Reading the interface of a nanobody against a Corynebacterium YbjN protein

The starting design is a 117-residue nanobody that sits against strands and loops of a YbjN domain-containing protein from Corynebacterium. The structures and outcomes below are all computed, and none has been tested at the bench.

Target sequence: MTDTVTSPVAGPLEPLTQERLEAQLSGLNLQHFRNEEGLTVTAFPGMACFFEFAEIGCKITTRWLGLIESEEDTATVRLRANELNRFMPLVRTHPITRSDNSTIVLLEAPLFAPHGVTDGQLKAMLQFYFSTIHDLQRDLRKTLPHIADEMPPTGGSETTDADTTGTTEA

Starting nanobody: QVQLAESGGGLVQPGGSLRLSCSASGGFDSIFIVGWYRQAPGKQRELVASIISGGHTYTNYADSVKGRFTISRDNVEKRVYLEMNNLKPEDTAVYYCNARLLFGNYWGQGTQVTVSS

Computed backbone of the complex, before any changes:
């Protein structure tokens, strides 16, 4: 299946604001809220996404919610993150090892818009970011399958009970 | 800093019910996932149930507890509950809550659940 994503980017350049970003999230049917620090938050199975605004843009940070607590798993994810960062340069996989030897994996990207962004551009940037973090999560789940077994299944990729494709056997 | 406290453990007969509670001393509104884990003597710690809250709510359950256990989050009381029904001797373990925020993982000290006839 050929997937060609071409969207005419139309409309005026407007400042990238939290309210405009939230409107785009709503238009994508993504529920969201503002946390106690005022950041916009949304989530998917296995991931929590944060949007932090600055004067010239927005930093998106997604926490992959896999619980990494061993030296072996930390070494594995660090090696894989290095490989992913070589091949997928627009969203960084950032493992951070804490003083308790657990490791947190962040998926990070900036949205720079010092002169504004159209609604079409903003939508396209968000769709790309979300598509990419879902791809990165799939890779992380393959990389650490015992951790993935303890995470919520991702939607759409779950087969129903080895069940039917309707009336036809495969 | 988040400090977690579990409560509600105890001794119960097979088929019985318990409700575990996990409370947080500050930072509750910044917690994105709470998981209940359990560890029996000599065994590895395992996930029991988790709840993600970030607009949508997503839950996950270990196969061994599906249909018997229910995880829920109460943002007014600032607690996460694990309702455990139809308890079996295999459910005997220390139960821990774990809370994950953007930059932190926090564990409670655990509460003992013992299911014996």
């Amino acid at each position: 299946m050929t997937d060609t994503v071409t969207s005419p980017v139309a409309g005026p350049l407007e400042p990238l604001t939290q309210e405009r970003l939230e409107a785009q999230l709503s238009g994508l049917n993504l529920q969201h809220f503002r946390n106690e620090e005022g950041l916009t938050v949304t989530a998917f199975p296995g991931m929590a996404c944060f949007f932090e605004f600055a004067e010239i843009g927005c930093k998106i940070t997604t926490r992959w919610l896999g619980l990494i607590e061993s030296e072996e798993d930390t070494a594995t994810v660090r090696l894989r993150a290095n490989e992913l960062n070589r091949f997928m340069p627009l969203v960084r996989t950032h493992p951070i090892t804490r003083s308790d030897n657990s490791t947190i994996v962040l998926l990070e990207a900036p949205l720079f818009a010092p002169h504004g962004v159209t609604d079409g551009q903003l939508k396209a940037m968000l769709q790309f970011y979300f598509s990419t973090i879902h791809d990165l999560q799939r890779d992380l789940r393959k990389t650490l399958p015992h951790i993935a077994d303890e995470m919520p299944p991702t939607g759409g990729s779950e087969t129903t009970d080895a069940d039917t494709t309707g009336t036809t056997e495969a | 800093q988040v400090q977690l406290a579990e409560s509600g453990g105890g001794l119960v007969q097979p088929g019985g019910s318990l409700r575990l509670s996990c409370s947080a001393s500050g930072g509750f509104d910044s917690i994105f996932i709470v998981g209940w884990y359990r560890q029996a003597p000599g065994k590895q710690r395992e996930l029991v149930a988790s709840i993600i809250s970030g607009g949508h709510t997503y839950t996950n359950y270990a196969d061994s507890v599906k249909g018997r256990f229910t995880i829920s989050r109460d943002n007014v009381e600032k607690r996460v509950y694990l309702e455990m029904n139809n308890l079996k001797p295999e459910d005997t373990a220390v139960y821990y809550c774990n809370a994950r925020l953007l930059f932190g993982n926090y564990w409670g000290q655990g509460t003992q659940v013992t299911v014996s006839s």

Numbering is sequential along each chain, with no antibody scheme applied. The binder's CDR3 runs alongside target R63, making backbone hydrogen bonds to it and touching target F50, L67 and L106. CDR2 lies against the target's A43 to P45 stretch, while CDR1 reaches target E36, V41, A48 and L65. Framework R45 forms a salt bridge with target E69. Each variant is built on the best design so far, the template, and compared with it. Mutated positions are always the binder's.

1. The mutation is R to Y at position 100, in CDR3, and predicted binding is far weaker. In the template, R100 lies against target R63 and L67 and hydrogen bonds to the backbone of target L65. With tyrosine, no reliable bound arrangement emerges, so there are no new contacts to read. A rigid ring probably cannot copy arginine's reach and bonding geometry.

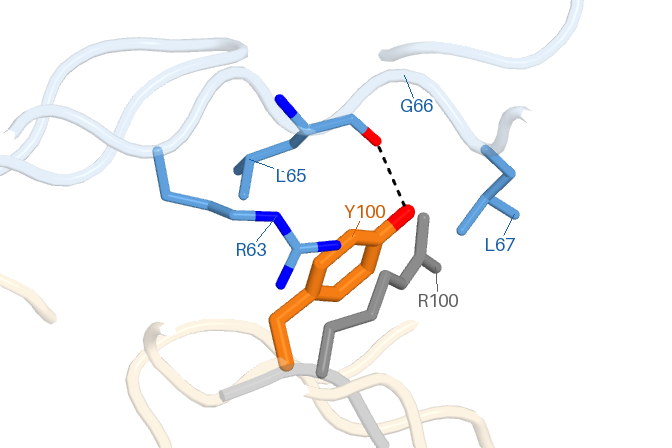
R to Y at position 100 beside target R63, L65 and L67, with the old side chain gray, the new one orange and target residues blue. The close-ups each come from a single predicted structure, whose polar contacts are dashed; the text counts only contacts that most of the models share.

2. The variant with L to E at position 102, in CDR3, is predicted to bind far worse than the template. L102 rests on target F50, a nonpolar contact on a strand. The glutamate variant cannot be placed on the target with confidence. A likely reason is the cost of stripping water from a carboxylate to set it against an aromatic ring.

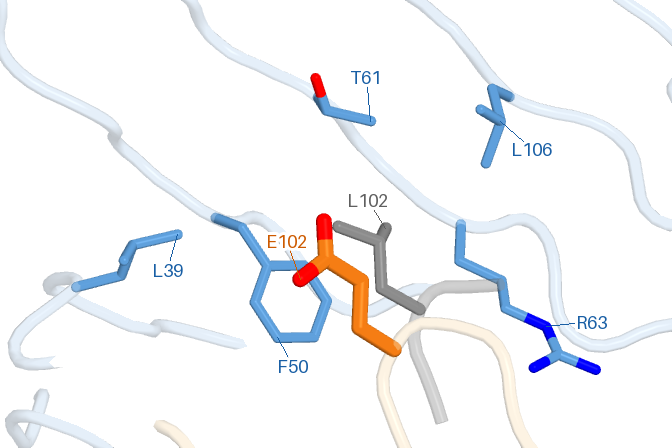
L to E at position 102, with target F50, T61, R63 and L106.

3. With D to N at position 29 and S to Y at position 30, both in CDR1, predicted binding holds about level. D29 sits close to the like charge of target E36, and N29 replaces that repulsion with a hydrogen bond. Y30 leans on target E36 and E37, which serine only grazed. Meanwhile, binder N60 loses contacts with target E150 and M151, which may offset the local gains. The template stays.

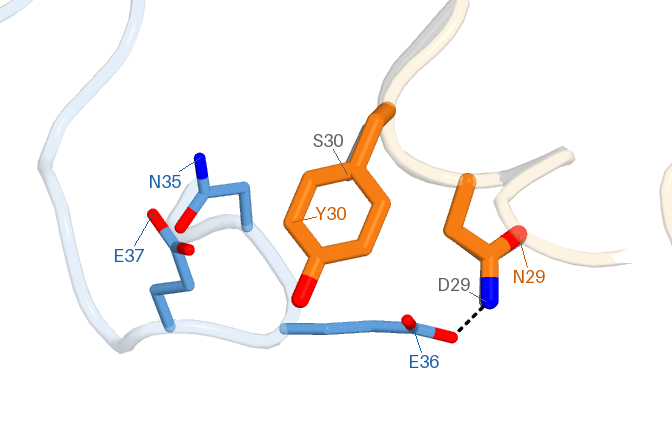
D to N at position 29 and S to Y at position 30, with target N35, E36 and E37.

4. The variant with I to L at position 52 and S to N at position 53, both in CDR2, gains predicted affinity. Position 52 keeps target L65 and trades target P152 for P45, while N53, like serine, only brushes target F33. Binder L47 gains a backbone hydrogen bond to target E150, and binder N60 loses contacts with E150 and M151. Leucine's shape may suit this nonpolar patch, though this comparison cannot separate the mutations. Both enter the template.

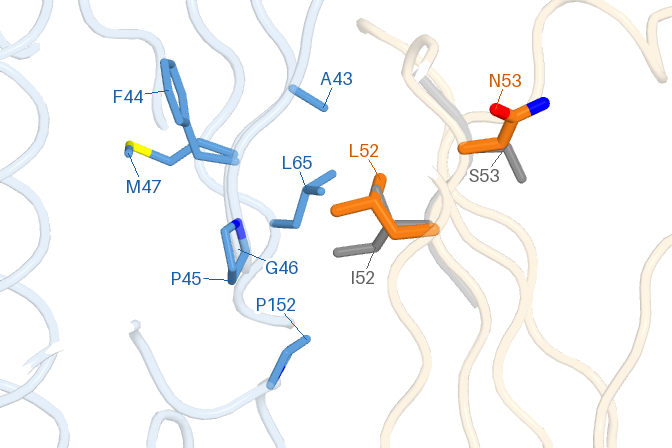
I to L at position 52 and S to N at position 53, with target A43, P45, L65 and P152.

5. For R to K at position 100, the prediction is much weaker binding. Lysine keeps the positive charge, yet, as with tyrosine, no trustworthy complex results. Charge alone is evidently not enough. Arginine's flat guanidinium group, which can both stack and donate hydrogen bonds, may be what suits the site formed by target R63, L65 and L67.

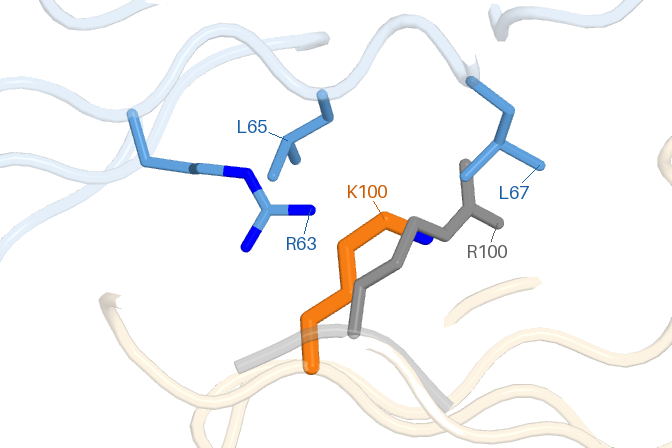
R to K at position 100, with target R63, L65 and L67.

6. The variant with G to W at position 54 (CDR2) and N to F at position 98 (CDR3) is computed to bind far worse. G54 makes a backbone-to-backbone hydrogen bond with target A43. W54 still bonds to that backbone and spreads over target Q31 to F33, T42 and A43. F98 finds no lasting partner, where asparagine skimmed target L67. Despite gains elsewhere, binder L52 loses target L65 and binder Y58 loses target F44. The tryptophan may displace CDR2, but either mutation could be responsible.

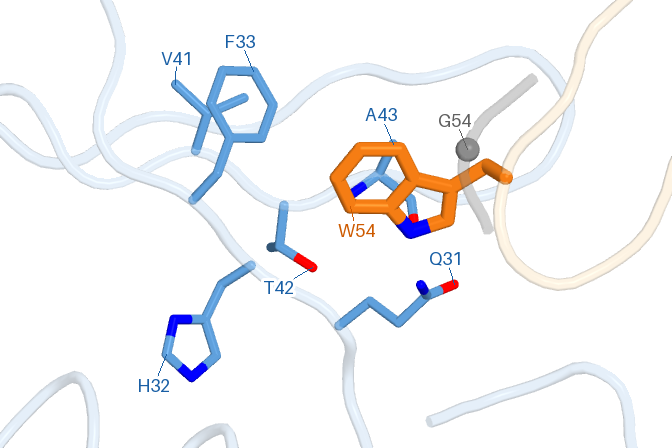
G to W at position 54, with target Q31, H32, F33, T42 and A43, and the old binder overlaid on the new pose.

7. With H to R at position 56, in CDR2, predicted binding is about unchanged. Both side chains touch target Q31, and the longer, charged arginine finds no additional partner. Binder N60 loses a hydrogen bond to the backbone of target M151, and binder N105 loses target L67, at little apparent cost. The template keeps histidine.

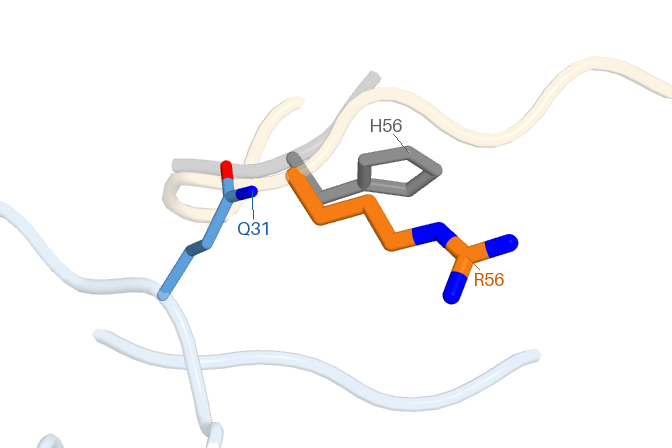
H to R at position 56, with target Q31.

8. The variant with F to Y at position 103, in CDR3, gains predicted affinity. Both rings lie on target L106. The backbone hydrogen bond from position 103 to target R98 disappears, and binder F32 picks up target R63. The added hydroxyl has no evident partner, so the contacts do not really explain the gain. Y103 is carried forward.

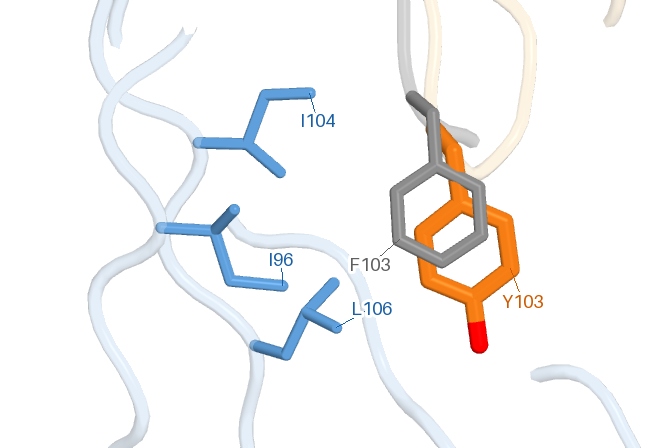
F to Y at position 103, with target I96, I104 and L106.

9. The mutation is again H to R at position 56, now on the template containing Y103, and predicted binding is essentially the same. Arginine once more takes over the contact with target Q31 and adds nothing. The repeat suggests that this site has room for a longer side chain but does not reward the charge. Histidine remains.

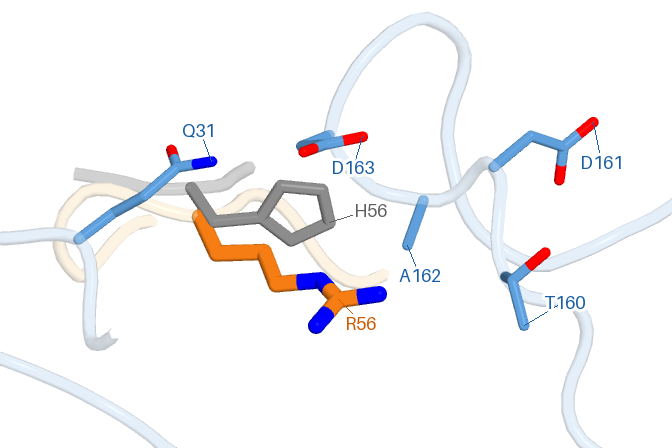
H to R at position 56, with target Q31, T160, D161 and D163.

10. The variant with L back to I at position 52 is predicted to bind worse. In the current template, L52 touches target A43 and L65, whereas isoleucine touches target P45, L65 and P152. In CDR1, S30 loses a hydrogen bond to target E37, and F32 swaps target R63 for V41. Because N53 stays in place, this isolates a preference for leucine, perhaps because branching farther from the backbone seats the loops better.

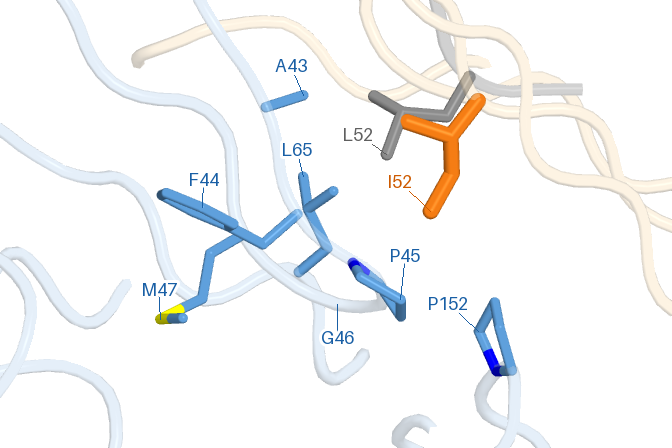
L to I at position 52, with target A43, P45, L65 and P152.

11. With F to W at position 32, in CDR1, predicted binding worsens sharply. F32 nestles among target A48, F50, R63 and L65. Tryptophan reaches target F33, V41 and A43 but gives up R63. Binder Y58 loses its hold on target A43, and binder L47 loses its bond to target E150. The larger ring appears to crowd CDR2 away from A43.

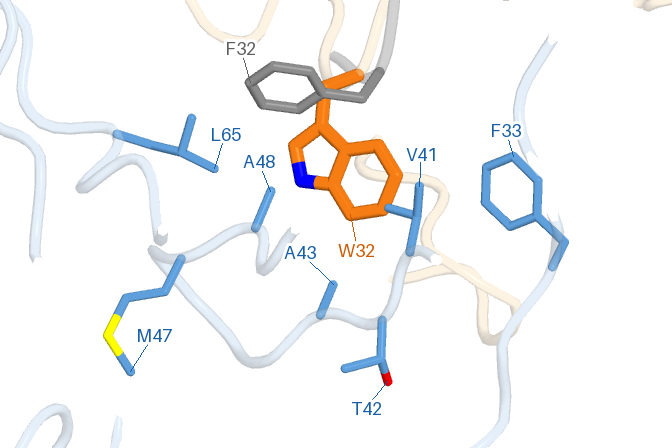
F to W at position 32, with target F33, V41, A43, A48 and L65.

12. The variant with Y to F at position 58, in CDR2, roughly keeps its predicted affinity. Removing the hydroxyl removes the hydrogen bond to the backbone of target A43. Contact with target F44 also goes, but the ring stays on A43 and P45. That nonpolar contact probably matters more than the bond. The template retains tyrosine.

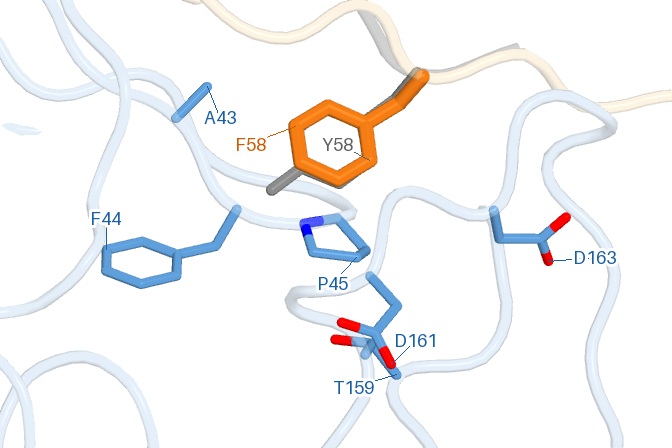
Y to F at position 58, with target A43, F44 and P45.

13. For G to D at position 104, in CDR3, the prediction is little change in binding. Aspartate preserves the backbone hydrogen bond to target R63 and adds a salt bridge with target R98, while binder F32 shifts from target R63 to V41. The new ion pair may only just repay the cost of shedding water and replacing a flexible glycine. G104 stays.

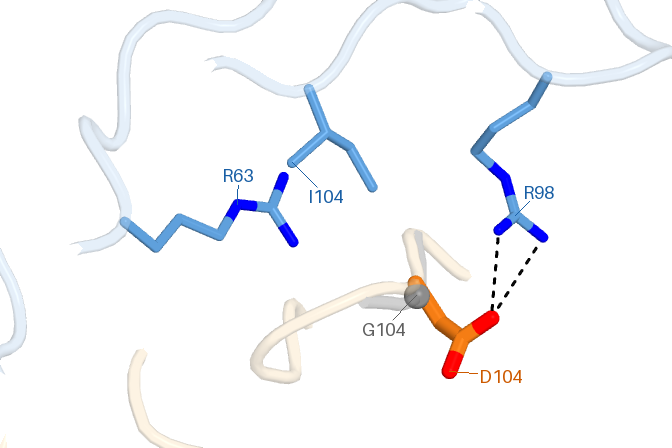
G to D at position 104, with target R63, R98 and I104.

14. The variant with N to D at position 105, in CDR3, is computed to bind better. The hydrogen bond to target R63 becomes a salt bridge, and a backbone hydrogen bond to target R98 appears. Binder R100 now sits near the like charge of R63, which the carboxylate plausibly helps to balance. The gain comes despite lost bonds from binder L47 to target E150 and from binder W107 to target E69. D105 joins the template.

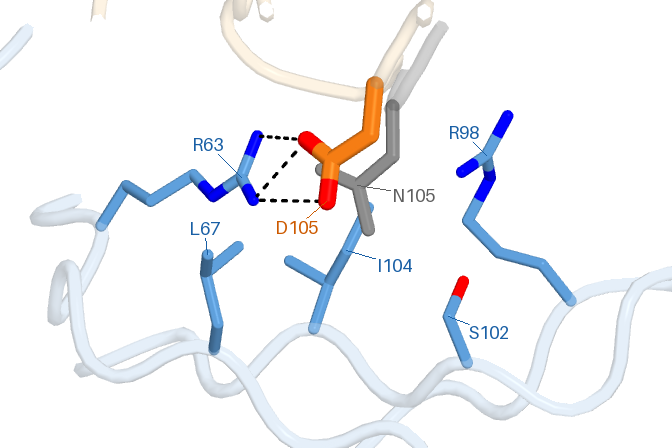
N to D at position 105, with target R63, L67 and R98.

15. With H to Q at position 56, predicted binding worsens. In this template, H56 both touches target Q31 and hydrogen bonds to target D161. Glutamine keeps only Q31, and new contacts from binder L47 to target E150 and binder L102 to target T61 do not compensate. The missing bond is a plausible cause. Arginine was tolerated in templates that lacked it, so the results are compatible.

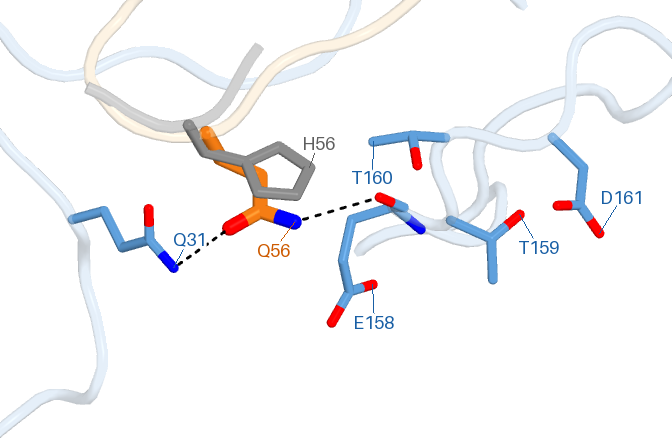
H to Q at position 56, with target Q31, T160 and D161.

16. The variant with Y back to F at position 103 loses predicted affinity. The ring still lies on target L106. Binder W107 even regains its hydrogen bond to target E69, and the close approach of binder R100's charge to target R63 is relieved. The contacts again offer no explanation, but tyrosine is now favored in both directions and on different templates.

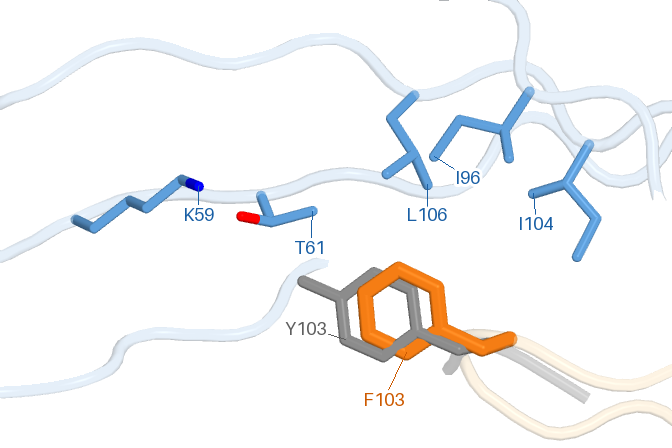
Y to F at position 103, with target K59, T61, I96 and L106.

17. The mutations are G to T at position 27 and D to M at position 29, both in CDR1, and predicted binding is weaker. T27 only skims target E36 and E37, much as glycine skimmed E36. M29 removes the repulsion with E36 and reaches target F33, and binder D105 gains contact with target R98. These changes do not account for the loss. The loop may need glycine's flexibility or a polar residue at 29, but the effects cannot be separated.

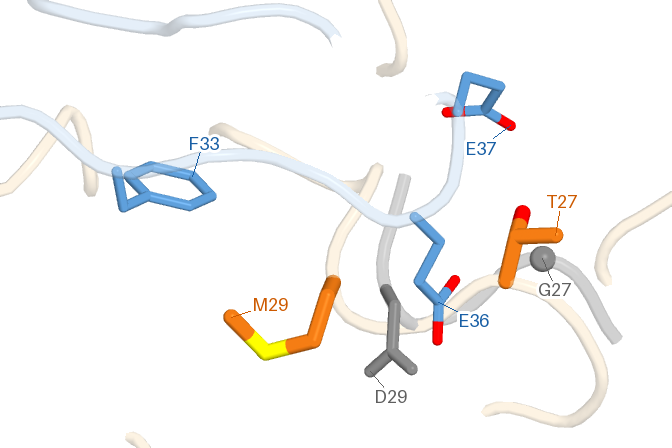
G to T at position 27 and D to M at position 29, with target F33, E36 and E37.

The best design overall is the template established by variant 14. It carries I to L at position 52, S to N at 53, F to Y at 103 and N to D at 105. It is predicted to bind far better than the starting nanobody, and its interface is modelled with confidence.

Final nanobody: QVQLAESGGGLVQPGGSLRLSCSASGGFDSIFIVGWYRQAPGKQRELVASILNGGHTYTNYADSVKGRFTISRDNVEKRVYLEMNNLKPEDTAVYYCNARLLYGDYWGQGTQVTVSS

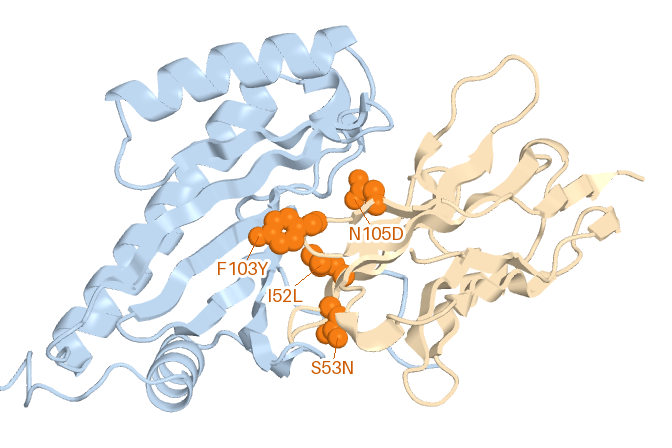
The whole final complex, with the target pale blue, the binder pale orange and the side chains that differ from the start as orange spheres.

For this target, the predictions favor a CDR3 anchored around target R63. That means arginine at binder position 100, a nonpolar residue such as leucine at 102 against target F50, tyrosine at 103 over target L106, and aspartate at 105 to pair with R63. Around target L65 and A43, they favor a close fit, with phenylalanine at binder 32, leucine at 52 and an aromatic ring at 58, whose hydroxyl seems optional. Histidine at 56 is worth keeping where it can reach target D161.

The predictions argue against lysine or tyrosine at 100, glutamate at 102 and tryptophan at 32. Bulky residues at 54 and 98 also fare badly, though they were only tried together. Neither variant that removes the repulsion with target E36 gives a net gain, and a salt bridge from binder 104 adds no clear benefit. The changes favored here are small adjustments of shape, polarity or charge at positions already facing the target.